# Mutating a nanobody against a bacterial DUF4242 domain-containing protein

The starting design is a 121-residue nanobody that sets all three CDR loops against a bacterial DUF4242 domain-containing protein.

Target sequence: MPRFIIERNIPQAGDWSDEEADDVTAKSEEVLANLPDVQWQLSYVVDDKLYCVYDAPDAESVNEHARRGGFPADKVSEVRRIIDPTSGGR

Starting design: QWQLVESGGGLVQAGGSLRLSCTASGFTSITYLTAWYRQTAGNEREWVAFILRMGFTNYAKSVKGRFTISRDNAKNTVYLQMNSLKPEDTAVYYCATKAREPGEIDDFEYWGQGTPVTVSS

A model of the two together, with the target as the first chain:
């Protein structure tokens, strides 16, 4: 299944309280309950941006999650390859 | 054609209140985030507040407790209620909204022209 990275520019996201982060998480899970083909893997929250990682059939499916959840999707990128420290040890 | 129009700016004495409006009109796309920014001469634009389509709101520390952002979906309007205004709140206030056009993958950000606010001491 294809993997996507979604960038969401959200001012001061890195300053969210635990309660604020929990609220955002709960809303995302609520939307995902009705989108079985879209699998949220994780999100990295930085100063003013989220990097969200989803497995989905296509970019349109990722955008349907954003549409139903009311989340911005400033850039949607399909992952073409994953490399890590073990990739070079052939 | 998307149009964002800010209104409600003006001159007010310190301690006073203003309510800014940001009204979207034209081709209707789903909006995902609407934010207020402000800018003084010679400085970078400063984020003030945002509201997500799902209702989550947040504020810059300098305005938290004094400003409230809200939305009226029936009017396609986002409001910024500014209370306990200080001379330091003097700026041109801009609204920006993120929307996605049909068939597009990424959001596009639309900006208003700005509404000036002056807070006299």
């Amino acid at each position: 299944m294809p993997r996507f990275i979604i960038e969401r520019n959200i001012p001061q996201a890195g300053d969210w309280s635990d309660e604020e982060a929990d609220d955002v998480t709960a809303k995302s899970e609520e939307v995902l309950a009705n989108l079985p083909d879209v699998q949220w893997q994780l999100s990295y929250v930085v100063d003013d941006k989220l990097y969200c990682v989803y497995d989905a059939p296509d970019a349109e499916s990722v955008n349907e999650h954003a549409r139903r959840g009311g989340f911005p999707a400033d850039k949607v990128s399909e992952v073409r390859r994953i490399i890590d420290p073990t990739s070079g040890g052939r | 054609q998307w149009q964002l129009v800010e209104s409600g700016g003006g001159l007010v004495q310190a301690g006073g209140s203003l309510r800014l409006s940001c009204t979207a009109s034209g081709f209707t796309s789903i909006t995902y985030l609407t934010a207020w920014y402000r800018q003084t001469a010679g400085n970078e634009r400063e984020w003030v507040a945002f509201i997500l389509r799902m209702g989550f709101t947040n504020y810059a520390k300098s305005v938290k407790g004094r400003f409230t952002i809200s939305r009226d979906n029936a009017k396609n309007t986002v409001y910024l209620q500014m209370n306990s205004l200080k001379p330091e709140d003097t700026a041109v206030y801009y609204c920006a909204t993120k929307a996605r056009e049909p068939g597009e993958i990424d959001d596009f950000e639309y900006w208003g022209q700005g509404t000036p606010v002056t807070v006299s001491s």

All structures and outcomes here are computed predictions, plausible but untested by experiment. Numbering is sequential along each chain and follows no antibody scheme.

In CDR1, Tyr32 lies against target Ala66, Arg67 and the Gly70–Pro72 loop. Framework Trp47 and CDR2 Phe50 cover target Ile10–Gln12, while Met54 and Phe56 of CDR2 meet the target helix bearing Glu20, Val24 and Lys27. CDR3 runs along target Pro72–Val76, hydrogen bonding to its backbone.

## F50E and L52F

Following F50E and L52F in CDR2, the complex shows severely impaired predicted binding. Phe50 rests on target Ile10 and Pro11, and Leu52 grazes target Gly70 and Pro72, but the mutant cannot be placed reliably. A carboxylate probably suits that nonpolar patch poorly, though added bulk at 52 could also contribute.

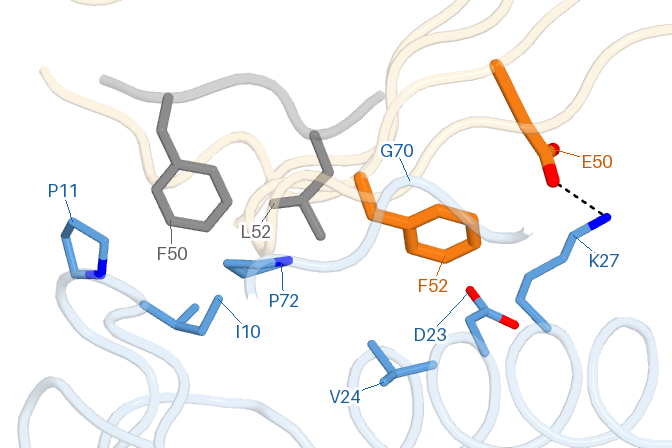
F50E and L52F near target Ile10, Pro11, Gly70 and Pro72, with old side chains gray, new ones orange and target residues blue. Only one of the repeated predictions is pictured each time, with dashes for its possible hydrogen bonds; some don't hold up in repeat predictions, and the text doesn't count them.

## M54Y

The M54Y mutant's predicted affinity increases, making it the running best. Tyr54 keeps methionine's contacts with target Lys27 and Gly69 and adds Phe71, suggesting that a ring fills this site better. Nearby, binder Phe56 reaches target Asp23, and binder Asn58 hydrogen bonds to target Glu20.

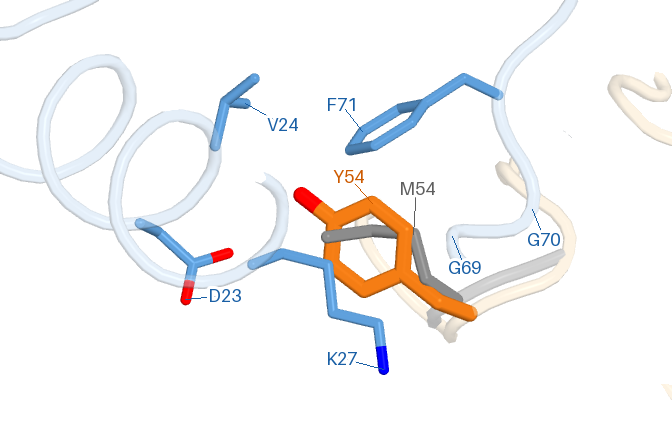
M54Y beside target Lys27, Gly69 and Phe71.

## D107E

Introducing D107E in CDR3 is expected to lower binding, so Asp107 stays. Both acids touch target Pro72, hydrogen bond to target Ala73 and sit near the like charge of target Asp74. Glutamate adds a backbone bond to Asp74, but binder Asp106 loses contact with that residue, as does binder Leu52 with target Pro72. These losses may outweigh the gain.

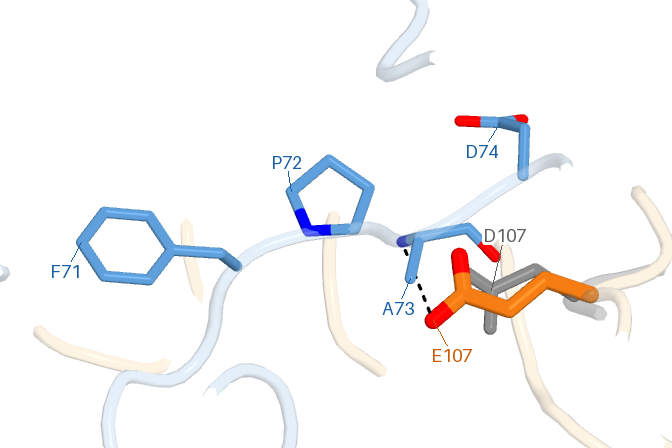
D107E beside target Pro72, Ala73 and Asp74.

## K98Y and R100V

For the binder carrying K98Y and R100V in CDR3, modelled association is strongly disfavored relative to the running best. Lys98 forms a salt bridge with target Asp74 and a hydrogen bond to the backbone of target Asn9, whereas tyrosine merely touches Asn9. Val100 gives up arginine's faint contacts, and hydrogen bonds to target Glu20 and Asn63 vanish elsewhere. The lost charge pair is a likely cause, though neither mutation is tested alone.

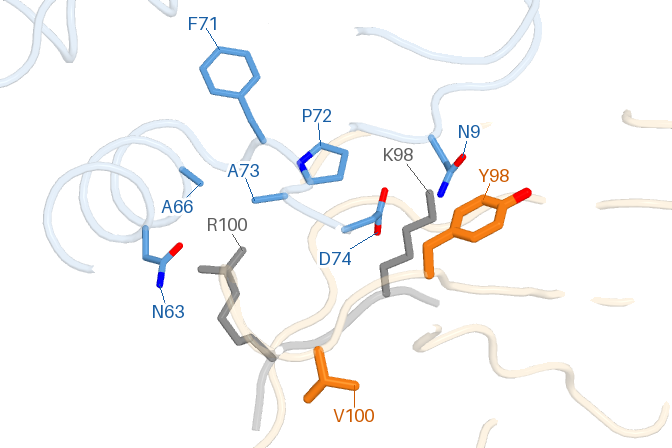
K98Y and R100V with target Asn9, Asn63 and Asp74.

## Y32W and F56R

The binder is changed by Y32W and F56R, and a large predicted impairment of binding follows. No dependable pose remains. Arginine may be a poor substitute for Phe56 against target Trp16 and Val24, despite the nearby acids, and tryptophan may crowd the target loop that Tyr32 touches.

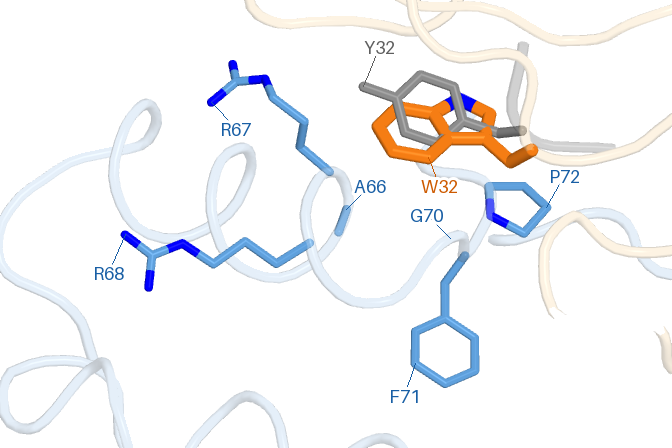
Y32W beside target Arg67, Gly70, Phe71 and Pro72.

## R53H and Y54H

Following R53H and Y54H in CDR2, computed binding is impaired. His53 still touches target Gly70, and His54 keeps tyrosine's partners while adding Gly70. Only binder Leu52's contact with target Pro72 is lost, so the contacts explain little of the decline.

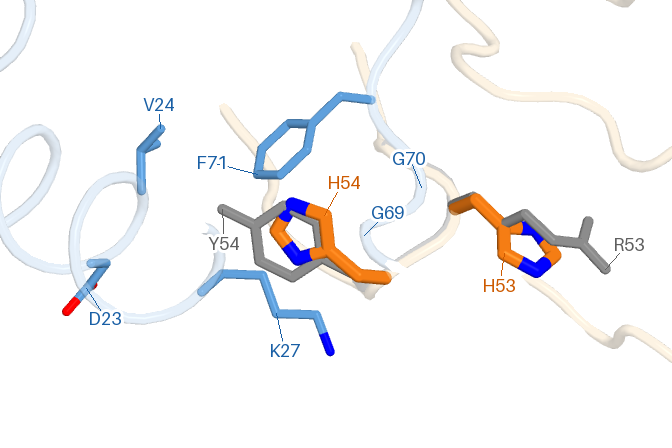
R53H and Y54H with target Lys27, Gly69, Gly70 and Phe71.

## F50L, F56Y and R100L

The predicted affinity of the F50L, F56Y and R100L mutant decreases sharply, and its placement is uncertain. Leucine removes the ring over target Ile10 and Pro11, tyrosine adds a hydroxyl to the ring facing target Trp16 and Val24, and Leu100 replaces a lightly engaged arginine. Disturbed nonpolar packing is plausible, but the effects cannot be separated.

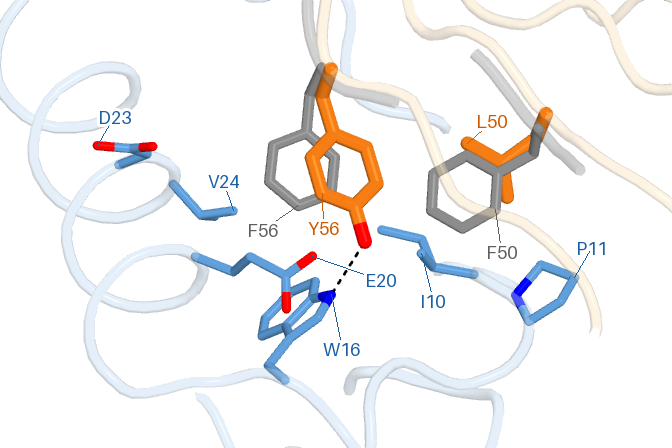
F50L and F56Y near target Ile10, Pro11, Trp16 and Val24.

## N58K and E109L

Introducing N58K and E109L is predicted to raise binding, and both join the running best. In CDR2, Lys58 turns asparagine's hydrogen bond with target Glu20 into a salt bridge and lies along target Gln12, Asp15 and Trp16. Binder Tyr54 trades contact with target Gly69 for a hydrogen bond to target Asp23. CDR3 position 109 has no stable contact before or after, so lysine is the likelier contributor, although it is not isolated.

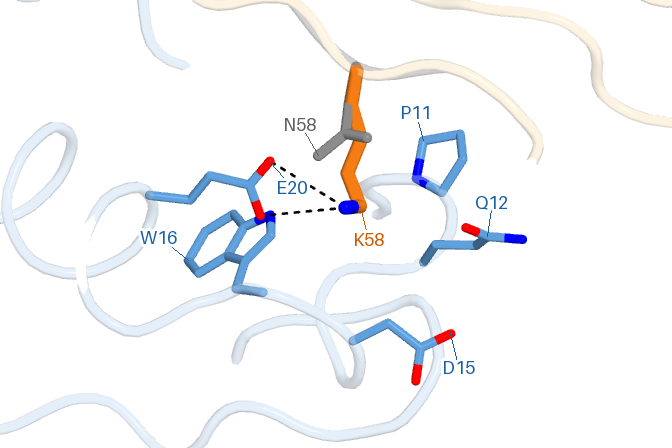
N58K among target Gln12, Asp15, Trp16 and Glu20.

## L33F

With L33F in CDR1, predicted association is disfavored relative to the running best. Phenylalanine keeps leucine's contact with target Pro72 and adds Pro11. However, binder Lys58, Ile105 and Asp107 lose their packing against target Gln12, Val76 and Pro72, respectively, as though the larger ring shifts the interface.

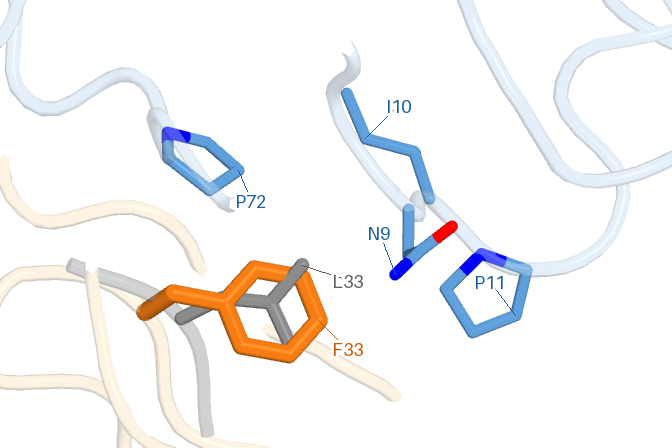
L33F with target Pro11 and Pro72.

## L52S, K58Y and K98T

The binder takes L52S, K58Y and K98T, and modelled binding is greatly impaired. No convincing pose emerges. Removing the lysines that pair with target Glu20 and Asp74 probably costs charge complementarity, while serine's share is unknown.

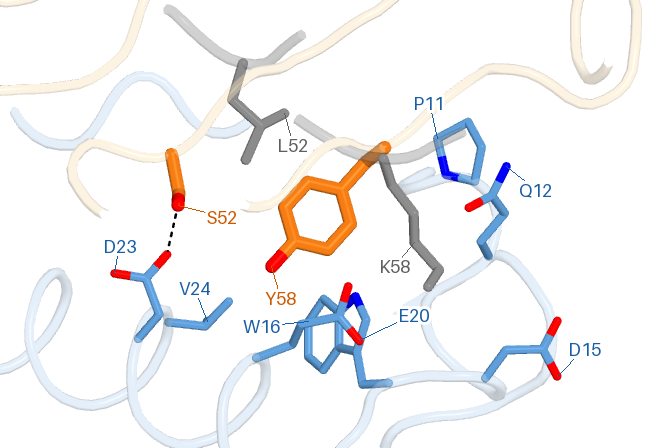
L52S and K58Y near target Trp16, Glu20 and Asp23.

## Y54M and K58N

Following the reversions Y54M and K58N, the complex shows much weaker predicted binding. The ring against target Lys27 and Phe71 and the charge facing target Glu20 are both removed, and the pose becomes unreliable. This mutant differs from the start only by E109L, which suggests that Leu109 is little help alone.

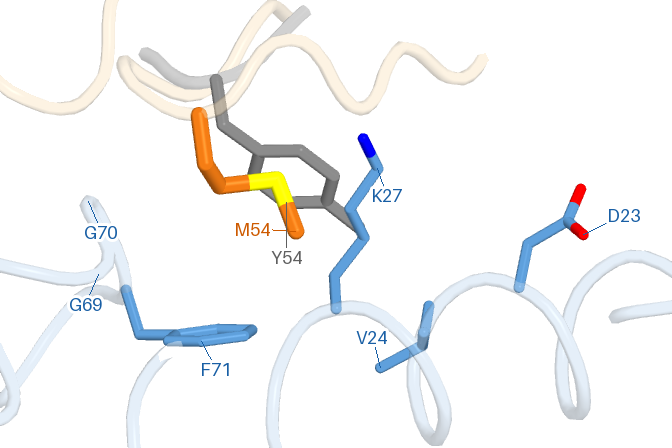
Y54M beside target Asp23, Lys27 and Phe71.

## D107E alongside Lys58 and Leu109

The D107E mutant's computed affinity decreases steeply in this background. Glu107's backbone pairs with target Asp74 in place of Ala73, and binder Asp106 again loses contact with Asp74. A new hydrogen bond from binder Arg100 to target Asn63 apparently does not compensate.

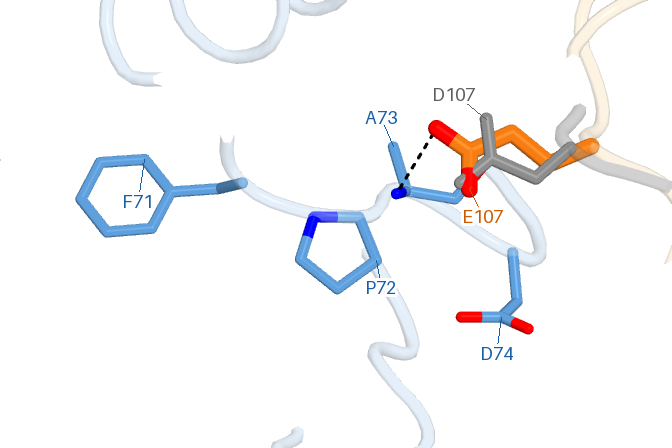
D107E with target Phe71 through Asp74.

## F50W, F56I and I105T

Introducing F50W, F56I and I105T is expected to lower binding greatly. The mutant has no trustworthy placement. One phenylalanine grows, the other loses its ring, and a polar threonine replaces the CDR3 isoleucine against target Ala59 and Val76. Any of these could spoil a close nonpolar fit.

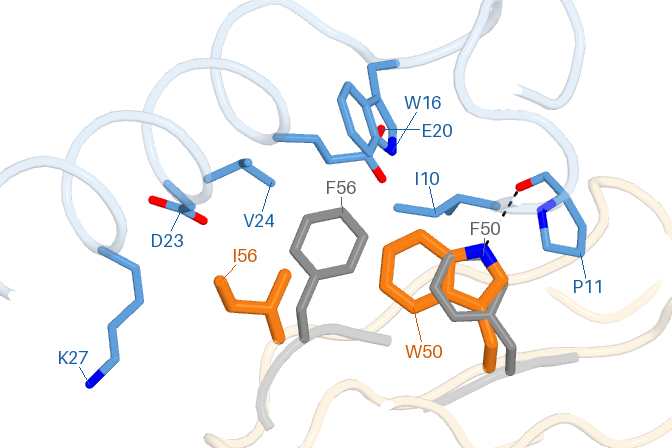
F50W and F56I near target Ile10, Pro11, Trp16 and Val24.

## Y32S, R53G and D107E

For the binder carrying Y32S, R53G and D107E, predicted association is favored over the running best, and all three carry forward. Ser32 only brushes the target loop that tyrosine covers, while Gly53 replaces arginine's packing against target Gly70 with a backbone hydrogen bond. Glu107 pairs its backbone with both target Ala73 and Asp74, and binder Tyr54 swaps its bond to target Asp23 for contact with Gly69. Since D107E alone fares worse in both earlier backgrounds, the smaller residues may either accommodate it or outweigh its cost.

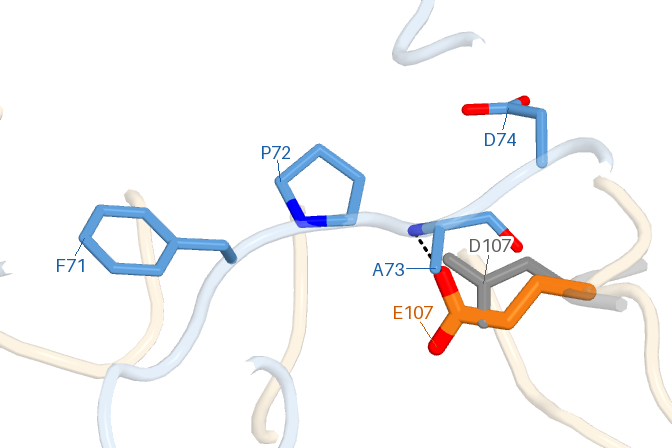
D107E alongside target Pro72, Ala73 and Asp74.

## S32G

The binder is changed by S32G, and predicted binding suffers. Both residues only skim target Gly70–Pro72, and binder Tyr54 even regains its bond to target Asp23. The contacts do not explain the drop, though glycine may loosen CDR1.

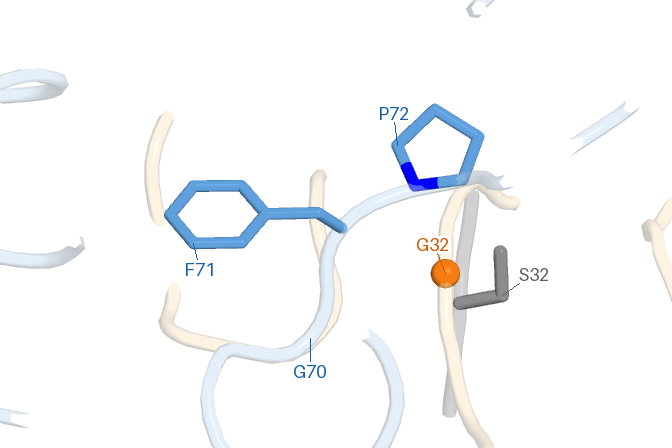
S32G beside target Gly70, Phe71 and Pro72.

## K58D and I105F

Following K58D and I105F, the complex shows severely impaired computed binding. Its geometry is unresolved. Aspartate would likely repel target Glu20, which lysine attracts, and phenylalanine may be too large for isoleucine's place against target Ala59 and Val76.

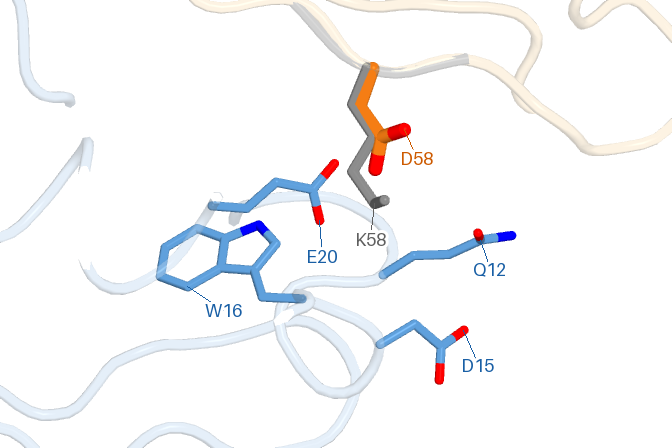
K58D laid onto the earlier design's pose, near target Asp15, Trp16 and Glu20.

## I105P

The I105P mutant's predicted affinity decreases sharply. Ile105 touches target Ala59 and Val76 and hydrogen bonds through its backbone to target Asn63, whereas proline only grazes Asn63. Proline's missing amide hydrogen and constrained ring plausibly account for both losses.

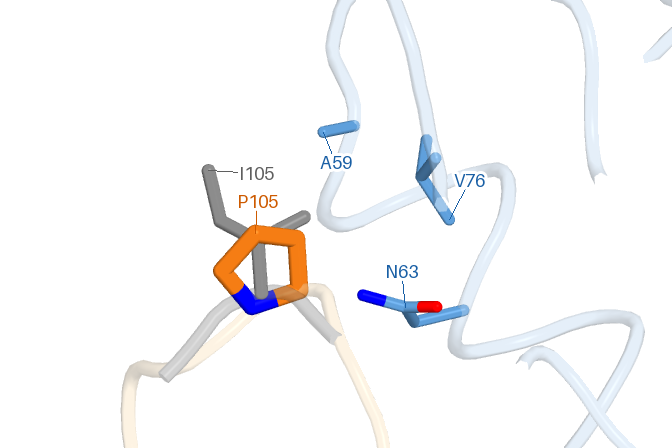
I105P with target Ala59, Asn63 and Val76.

## The resulting design and the target's preferences

The overall best carries Y32S, R53G, M54Y, N58K, D107E and E109L. It is predicted to bind far better than the start, with a confidently modelled interface.

Final design: QWQLVESGGGLVQAGGSLRLSCTASGFTSITSLTAWYRQTAGNEREWVAFILGYGFTKYAKSVKGRFTISRDNAKNTVYLQMNSLKPEDTAVYYCATKAREPGEIDEFLYWGQGTPVTVSS

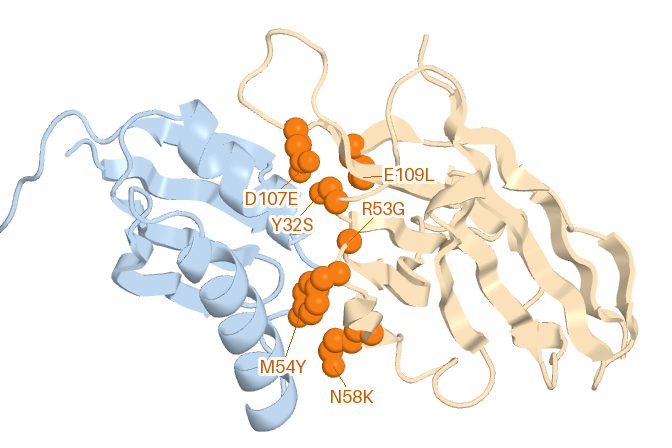
The final complex, with the target pale blue, the binder pale orange and side chains that differ from the start as orange spheres.

The predictions favor an aromatic CDR2: Phe50 on target Ile10 and Pro11, Tyr54 against target Lys27 and Phe71, and Phe56 on target Trp16 and Val24. They also favor lysines at binder positions 58 and 98, opposite target Glu20 and Asp74. In CDR3, they favor Ile105 for its nonpolar packing and backbone bond, with binder residues 106 and 107 bonding to the target backbone. Ser32, Gly53 and Glu107 are supported only as a set.

The predictions disfavor proline at binder position 105, phenylalanine at 33, glycine at 32 and D107E alone. Every mutant replacing binder Phe50, Phe56, Lys58 or Lys98 is also predicted to bind far worse, although each carries other mutations too.